# Fitting a minibinder to a plant phosphatase domain

The surface covered by the binder was a largely hydrophobic patch of β-strands and flanking helices on a PPM-type phosphatase domain-containing protein from *Escallonia herrerae*. All structures and binding outcomes here were computer predictions, not measurements.

Target sequence: MEAFRQTVIDYLLKQEAQQIDVGSTASIVFVLDDVLFVANIGDSRVIGSMAGLVVPLSTDHTPDQTDEHQRIKDTGGYVTWAGGWRVGGVLPFSRAFGYKRLKSYVMAEPGIEVQEISDVVDFIIIATAGLWSTMSNEEPVIAIQSRRGAEEVS

Starting 63-residue binder: PSRGILIIEIHDEDTDEDTTIIRYFDENGNVSEERETAPGDLVVILYPDGFKVPILTIEELLQ

In silico complex, binder last:
């Protein structure tokens, strides 16, 4: 468990070093020995269908989350509403790699979730904010469930 | 077969464009495949069929 977590963290840190003058978000899913490892930085999202239910498997790094908002304030930043919560009036997410001008407020530490895979897991979805700005968590899950049902009957 | 999938969204300051990259990892943590995708694409990992990873566009999902 510790070695696996460290490997994913090390990989994300390598990406940060390569992206120091640009900005990036990242989401990663690893499966090893029936353990699901999810790491996320930014507003990408990982969700699952488990026993037919929609289950979040990552937490979006948004400025309005209690811990994220408090950290931004503690580091001298601010959060405003402009059609969505924004760090410094600009970014709709509170964590990312790069973004030199905002690095005091926008940290480069991924959130990590570890979960045992069981028989109830139907499928997992990983997507960037481009999808999630147009869809709820339920919409792609329902569509995929319908496609799987049709394929199994066929 | 893949054991991990990384989705990265990179902003290129020179072109002011976003690039979405998907990297697949084997059981040893090495990159086995890399693809560029559109921001609205999604990756689905199906169970119990094993670690099976189709990439879908929004249009394909909603058909």
């Amino acid at each position: 468990m510790e070695a696996f977590r460290q490997t994913v963290i090390d990989y994300l840190l390598k990406q940060e070093a390569q992206q120091i003058d640009v900005g990036s978000t990242a989401s990663i899913v690893f499966v090893l020995d029936d353990v699901l490892f999810v790491a996320n930085i930014g507003d990408s999202r990982v969700i699952g269908s488990m026993a037919g239910l929609v289950v979040p498997l990552s937490t979006d790094h948004t400025p309005d989350q209690t811990d994220e908002h408090q950290r931004i304030k503690d580091t001298g930043g601010y959060v405003t509403w402009a059609g969505g919560w924004r760090v410094g009036g600009v970014l709709p997410f509170s964590r990312a790699f790069g973004y030199k001008r905002l690095k005091s407020y926008v940290m480069a530490e991924p959130g990590i979730e570890v979960q045992e895979i069981s028989d109830v897991v139907d499928f997992i979805i990983i997507a960037t904010a481009g999808l999630w700005s147009t869809m709820s968590n339920e919409e792609p899950v329902i569509a995929i469930q319908s496609r799987r049902g049709a394929e199994e009957v066929s | 077969p893949s054991r991990g999938i990384l989705i990265i969204e990179i902003h290129d300051e020179d072109t002011d464009e976003d690039t979405t990259i998907i990297r697949y990892f084997d059981e040893n943590g090495n990159v086995s495949e890399e693809r560029e995708t559109a921001p609205g694409d999604l990756v689905v990992i199906l169970y119990p069929d094993g670690f099976k990873v189709p990439i879908l566009t929004i249009e394909e999902l909603l058909q």

The binder's first strand paired with the target's backbone from Gly23 to Val31, while its helix lay against target residues including Leu131, Met135 and Ile144. Throughout, a residue being mutated or making a contact is the binder's, and the residues it touches are the target's. Each variant was compared with the baseline, the best design so far.

## p.Glu9Thr and p.Pro39Tyr

In the first strand, Glu9 paired with Thr25 and touched Thr128; loop residue Pro39 had no stable contact. The mutant was expected to bind about as well as the baseline. Thr9 lost Thr128, but Tyr39 covered Thr128 through Gly130, perhaps compensating.

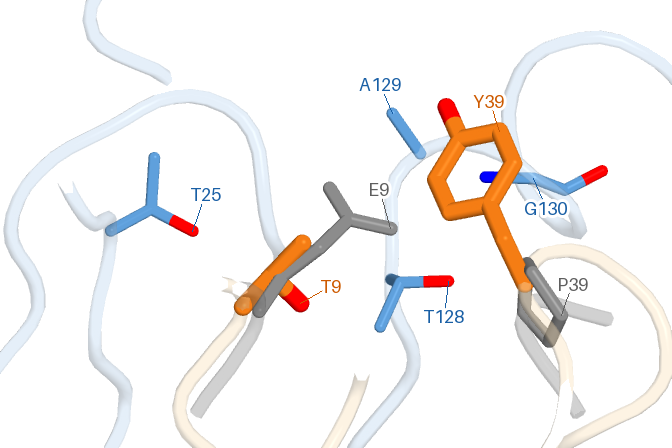
Mutations p.Glu9Thr and p.Pro39Tyr, old side chains gray and new orange, with target Thr25, Thr128, Ala129 and Gly130 in blue. Here and below, any dashes link polar atoms that lie close in one sampled model; only those that persist from model to model count as bonds in the text.

## p.Gly4Ala, p.Ile5Val and p.Ile45Val

Gly4 grazed Val29 and Phe30, Ile5 paired with Val29, and fourth-strand Ile45 grazed Phe123 and Ile124. Predicted affinity stayed essentially flat. Ala4 reached Ile28 and Phe30, Val5 met Ile126, and Val45 paired with Ile124, without evident benefit.

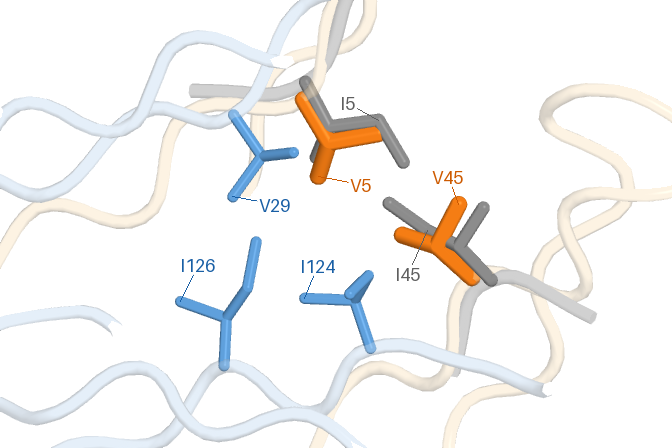
Mutations p.Ile5Val and p.Ile45Val with target Val29, Ile124 and Ile126.

## p.Glu13Asp, p.Pro39Lys and p.Leu62Ala

Loop residue Glu13 brushed Val22 and Arg101, Pro39 was unengaged, and helical Leu62 rested on Met135. Introduced into the baseline, these mutations produced no net change in modelled binding. Asp13 grazed Tyr99, while Lys39 and Ala62 held nothing, suggesting that Leu62 was dispensable.

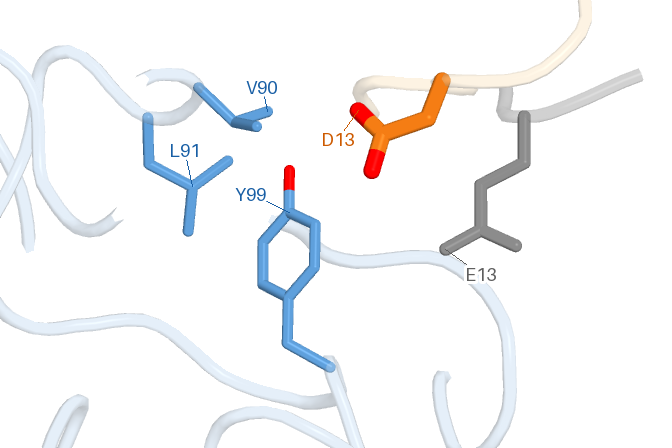
Mutation p.Glu13Asp with target Val90, Leu91 and Tyr99, the old binder overlaid on the new pose.

## p.Arg3Tyr, p.Leu46Lys and p.Phe51Tyr

Arg3 paired with Val31 through its backbone; on later strands, Leu46 skimmed Phe123 and Phe51 skimmed Val31. The prediction read as a gain in affinity, and this variant became the baseline.

Tyr3 added packing against Val31, and Pro1 paired with Asp33. Lys46 made only glancing contacts and Tyr51 no lasting ones. An aromatic ring on the hydrophobic valine plausibly secured the strand's end, although no mutation was tested alone.

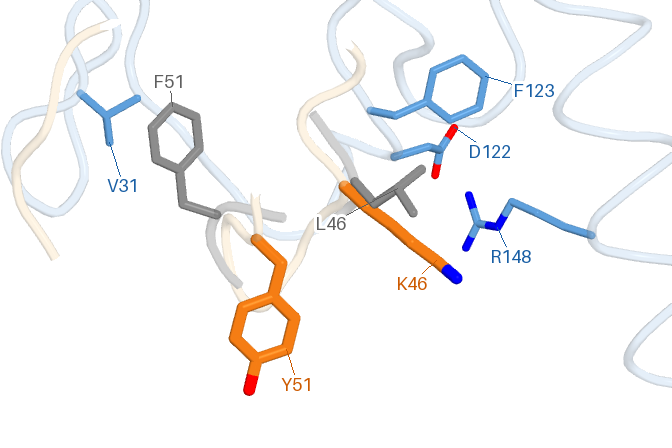
Mutations p.Leu46Lys and p.Phe51Tyr with target Val31, Asp122, Phe123 and Arg148.

## p.Glu9Asp and p.Lys46Leu

Glu9 paired with Thr25 but lay near the like charge of target Asp43; Lys46 brushed Asp122, Phe123 and Arg148. The mutant was predicted to bind more avidly than the baseline, and both mutations were carried forward.

Asp9 kept the pairing and touched Thr128, while the restored Leu46 lay against Arg148. The shorter acid may have eased repulsion from target Asp43, and leucine removed a positive charge beside an arginine. Either could account for the gain.

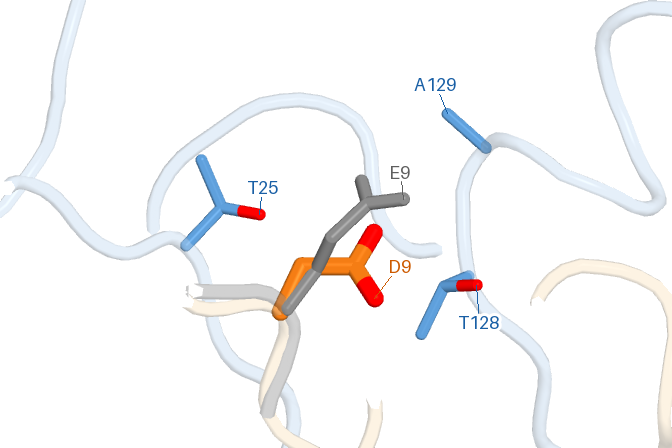
Mutation p.Glu9Asp with target Thr25, Thr128 and Ala129.

## p.Gly4Trp, p.Leu46Gln and p.Tyr47Leu

Gly4 grazed Val29 and Phe30, Leu46 touched Arg148, and Tyr47 nestled among Ile117, Val121, Asp122 and Ile124. Computed affinity fell sharply. Trp4 reached Ile28 and Phe30 and Gln46 formed hydrogen bonds, but Leu47 lost the packing against Asp122 and a backbone bond to Arg148. Tryptophan's bulk or the missing tyrosine ring may have disturbed the fit.

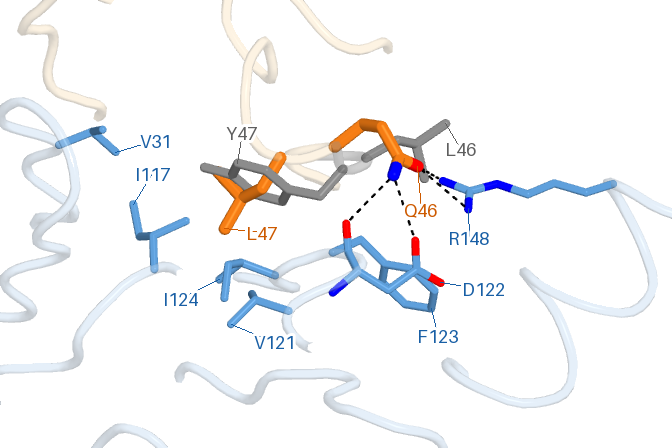
Mutations p.Tyr47Leu and p.Leu46Gln with target Ile117, Val121, Asp122, Ile124 and Arg148.

## p.Tyr3Arg and p.Lys52Glu

Tyr3 lay against Val31, whereas fifth-strand Lys52 had no partner. Placed in the baseline, the pair produced a large predicted loss in binding. Glu52 remained free, Arg3 kept only the backbone pairing, and Pro1 released Asp33, suggesting a loosened strand end.

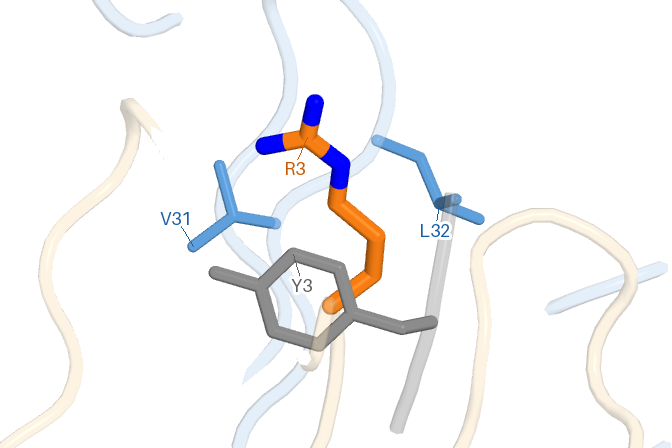
Mutation p.Tyr3Arg with target Val31 and Leu32.

## p.Tyr3Lys, p.Ile45Trp and p.Ile58Val

Tyr3 touched Val31, Ile45 touched Ile124, and helical Ile58 bridged Leu131 and Met135. The forecast was a steep loss of affinity. Trp45 added Val29 and Val31, but the Lys3 side chain moved to Phe30 and Val58 lost Leu131. Extra bulk in one place apparently could not replace packing elsewhere.

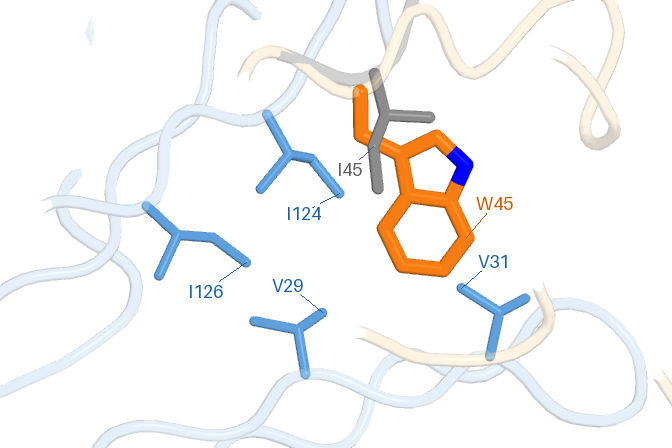
Mutation p.Ile45Trp with target Val29, Val31, Ile124 and Ile126.

## p.Thr20Val and p.Lys52Glu

Second-strand Thr20 skimmed Thr128, and Lys52 was unengaged. This mutant was expected to bind much as the baseline did, and was not kept. Val20 settled against Thr128, while Glu52 stayed free. Tolerance of p.Lys52Glu here pointed to p.Tyr3Arg as the likely liability when those two were combined.

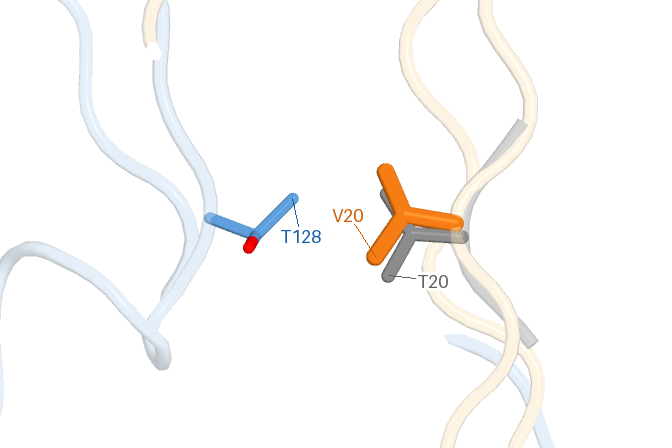
Mutation p.Thr20Val with target Thr128.

## p.Tyr3Phe, p.His11Leu and p.Glu60Gln

Tyr3 covered Val31, His11 paired with Gly23 and touched Tyr99, and the backbone of helical Glu60 bonded to Arg147. Predicted affinity went down. Phe3 and Gln60 preserved their contacts, but Leu11 left Gly23 for Pro92 and Phe93. Shortened strand pairing was one possible cause, the missing tyrosine hydroxyl another.

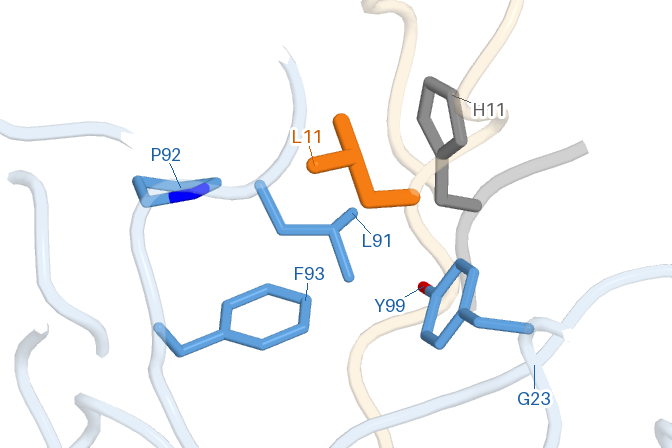
Mutation p.His11Leu with target Gly23, Pro92, Phe93 and Tyr99.

## p.Tyr3Arg and p.Asp49Lys

Tyr3 rested on Val31, and loop residue Asp49 had no lasting contact. Added to the baseline, the mutations weakened modelled binding. Lys49 found Asp119, but this seemingly did not offset Arg3 losing the packing against Val31 and Pro1 releasing Asp33.

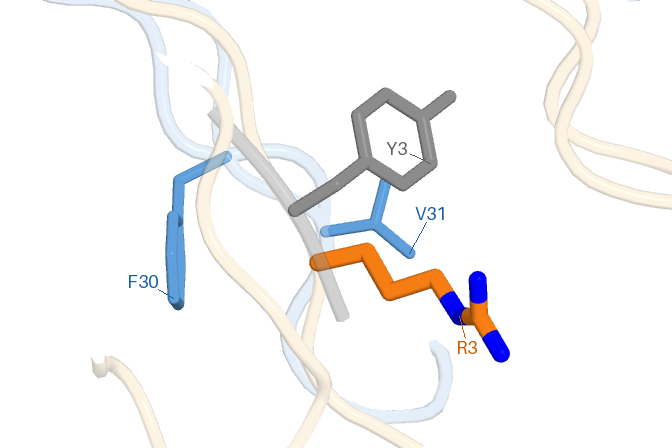
Mutation p.Tyr3Arg with target Phe30 and Val31.

## p.Tyr3Arg and p.Asp12Asn

At opposite ends of the first strand, Tyr3 touched Val31 and Asp12 touched Val22. The prediction pointed to a large loss of affinity. Asn12 retained Val22, but the binder shifted, Arg3 held only by its backbone, and Pro1 and Ser2 lost their contacts, again suggesting a frayed end.

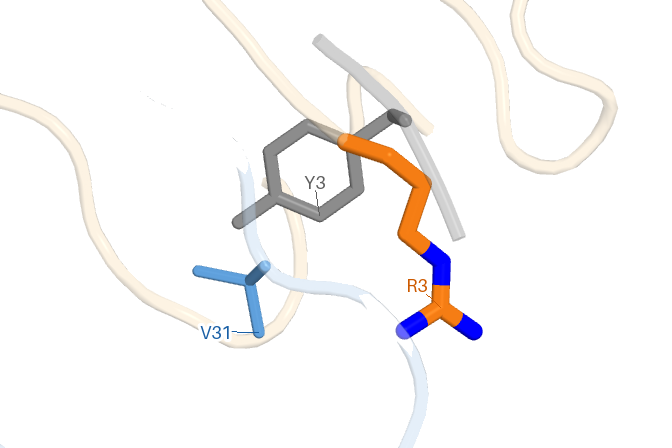
Mutation p.Tyr3Arg with target Val31.

## p.Phe25Asp and p.Leu46Ile

Second-strand Phe25 sat among Tyr11, Ile28 and Phe30, and Leu46 met Arg148. The mutant was predicted to bind far less avidly than the baseline. Asp25 held nothing, and Ile46 took over the pairing with Ile124, suggesting a slipped fourth strand. A carboxylate was probably ill suited to the ring's hydrophobic site.

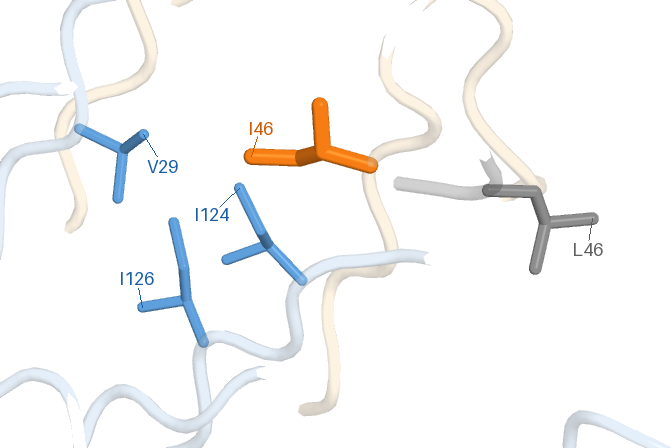
Mutation p.Leu46Ile with target Val29, Ile124 and Ile126, the old binder overlaid on the new pose.

## p.Ser2Gln, p.Asp12Met and p.Glu13Lys

Ser2, Asp12 and Glu13 touched Leu32, Val22 and Tyr99, respectively. Computed affinity dropped steeply. Gln2 and Met12 kept their partners, but Lys13 disengaged and Pro1 lost Asp33. Removing two acids and adding a lysine may have been unfavorable near the target's basic Lys100 and Arg101.

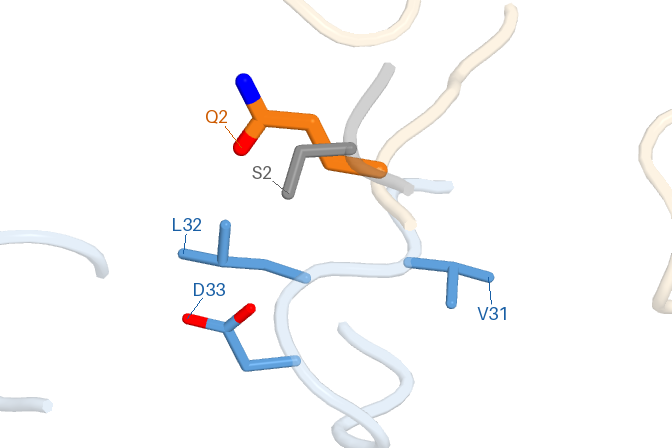
Mutation p.Ser2Gln with target Val31, Leu32 and Asp33.

## p.Arg23Gln, p.Leu42Ile and p.Ile45Asp

Second-strand Arg23 hydrogen-bonded to Tyr11, loop residue Leu42 touched Ile125 and Leu131, and Ile45 paired with Ile124. Together the mutations produced a large loss in predicted binding. Gln23 kept its bond, but Ile42 made only faint contacts and Asp45 left Ile124 for Ile144. A charge in this nonpolar stretch probably disrupted the strand's alignment.

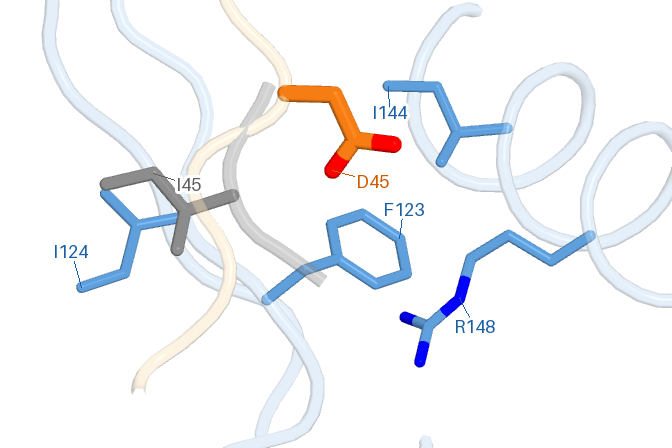
Mutation p.Ile45Asp with target Phe123, Ile124, Ile144 and Arg148, the old binder overlaid on the new pose.

## p.Leu6Ile, p.Phe25Val and p.Leu61Glu

Leu6 and Phe25 both touched Tyr11 and Ile28, while helical Leu61 sat among Met135, Pro140, Ala143 and Ile144. The computed verdict was much weaker binding. Ile6 kept its contacts, but Val25 and Glu61 lost theirs. Valine was probably too short, and glutamate too polar, for these hydrophobic sites.

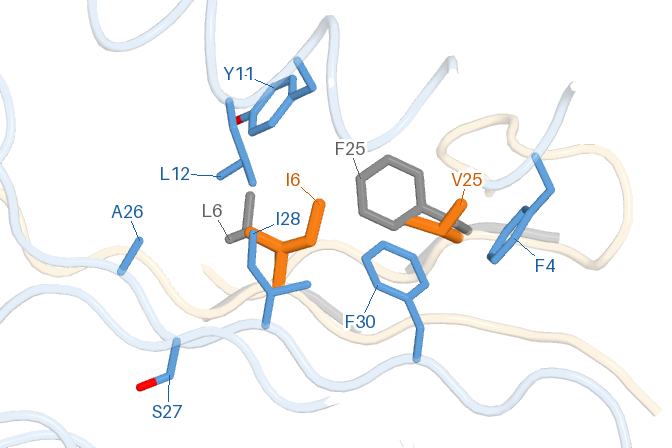
Mutations p.Leu6Ile and p.Phe25Val with target residues including Tyr11, Ile28 and Phe30.

## p.Tyr3Arg and p.Glu36Lys

Tyr3 covered Val31, and third-strand Glu36 had no partner. The mutant was expected to bind far more weakly than the baseline. Lys36 stayed free, and Arg3 again lacked side-chain packing, a deficit that a new salt bridge from Asp49 to Arg148 apparently could not repair.

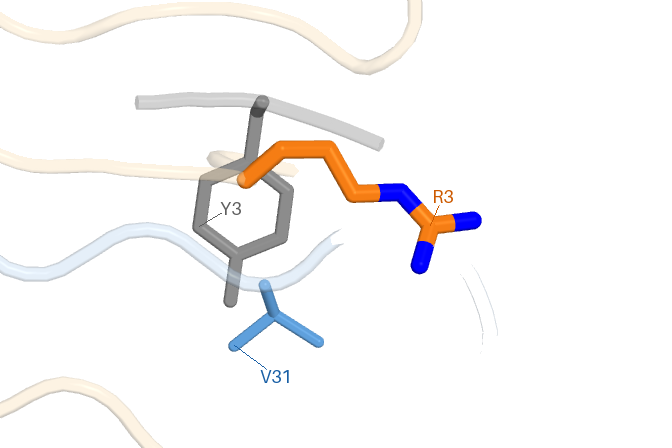
Mutation p.Tyr3Arg beside target Val31.

## p.Tyr3Phe, p.Ile5Met and p.Ile8Thr

Along the first strand, Tyr3 touched Val31, Ile5 touched Ile126, and Ile8 touched Ser24 and Ala26. Predicted affinity fell far below the baseline. Phe3 kept its contacts, but Met5 lost Ile126, Thr8 only grazed the surface, and Ile7 shed several contacts. Poorer packing in mid-strand was the likely cause.

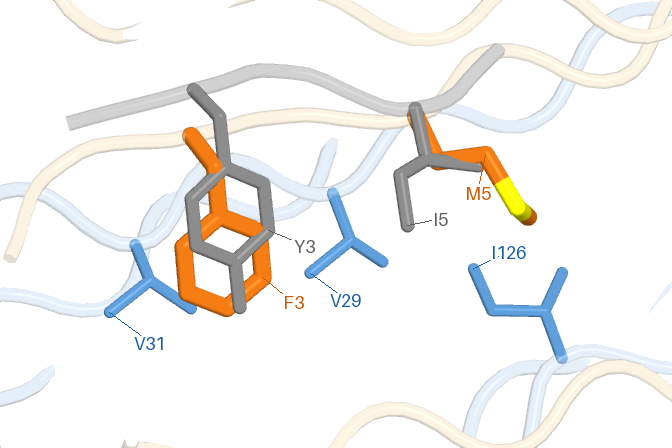
Mutations p.Ile5Met and p.Tyr3Phe with target Val29, Val31 and Ile126.

## The resulting design and the target's preferences

The best design came from the p.Glu9Asp and p.Lys46Leu variant. It differed from the start by p.Arg3Tyr, p.Glu9Asp and p.Phe51Tyr, and was predicted to bind far better, with a confidently modelled interface.

Final sequence: PSYGILIIDIHDEDTDEDTTIIRYFDENGNVSEERETAPGDLVVILYPDGYKVPILTIEELLQ

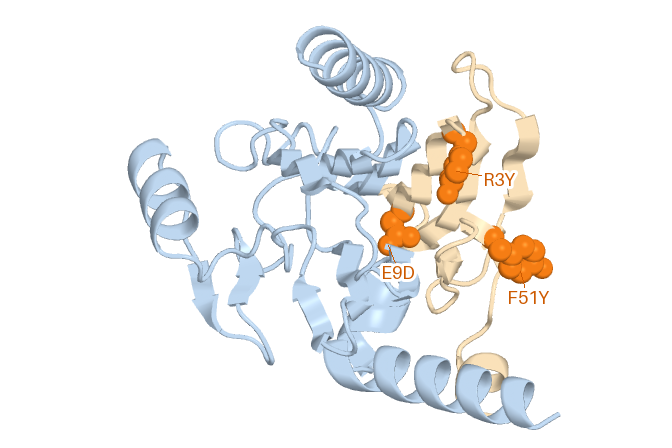
The final complex, target pale blue and binder pale orange, with side chains that differ from the start as orange spheres.

The predictions favored two binder strands paired with the target's backbone, one along Gly23 to Asp33 and the other along Asp122 to Ile126. Their preferred side chains were mostly nonpolar: branched aliphatics at binder positions 5 to 8, 45 and 46, and tyrosines at 3 and 47. Phe25 supplied a ring for the target's Tyr11, Ile28 and Phe30 cluster, while Ile58 and Leu61 covered its helical patch. At the first strand's polar end, the favored binder carried the short acid Asp9, followed by His11, Asp12 and Glu13.

The predictions disfavored variants with acids at binder positions 25, 45 or 61, and every variant that replaced Tyr3, although these mutations always came with others. New peripheral contacts counted for little when strand pairing or hydrophobic packing was given up.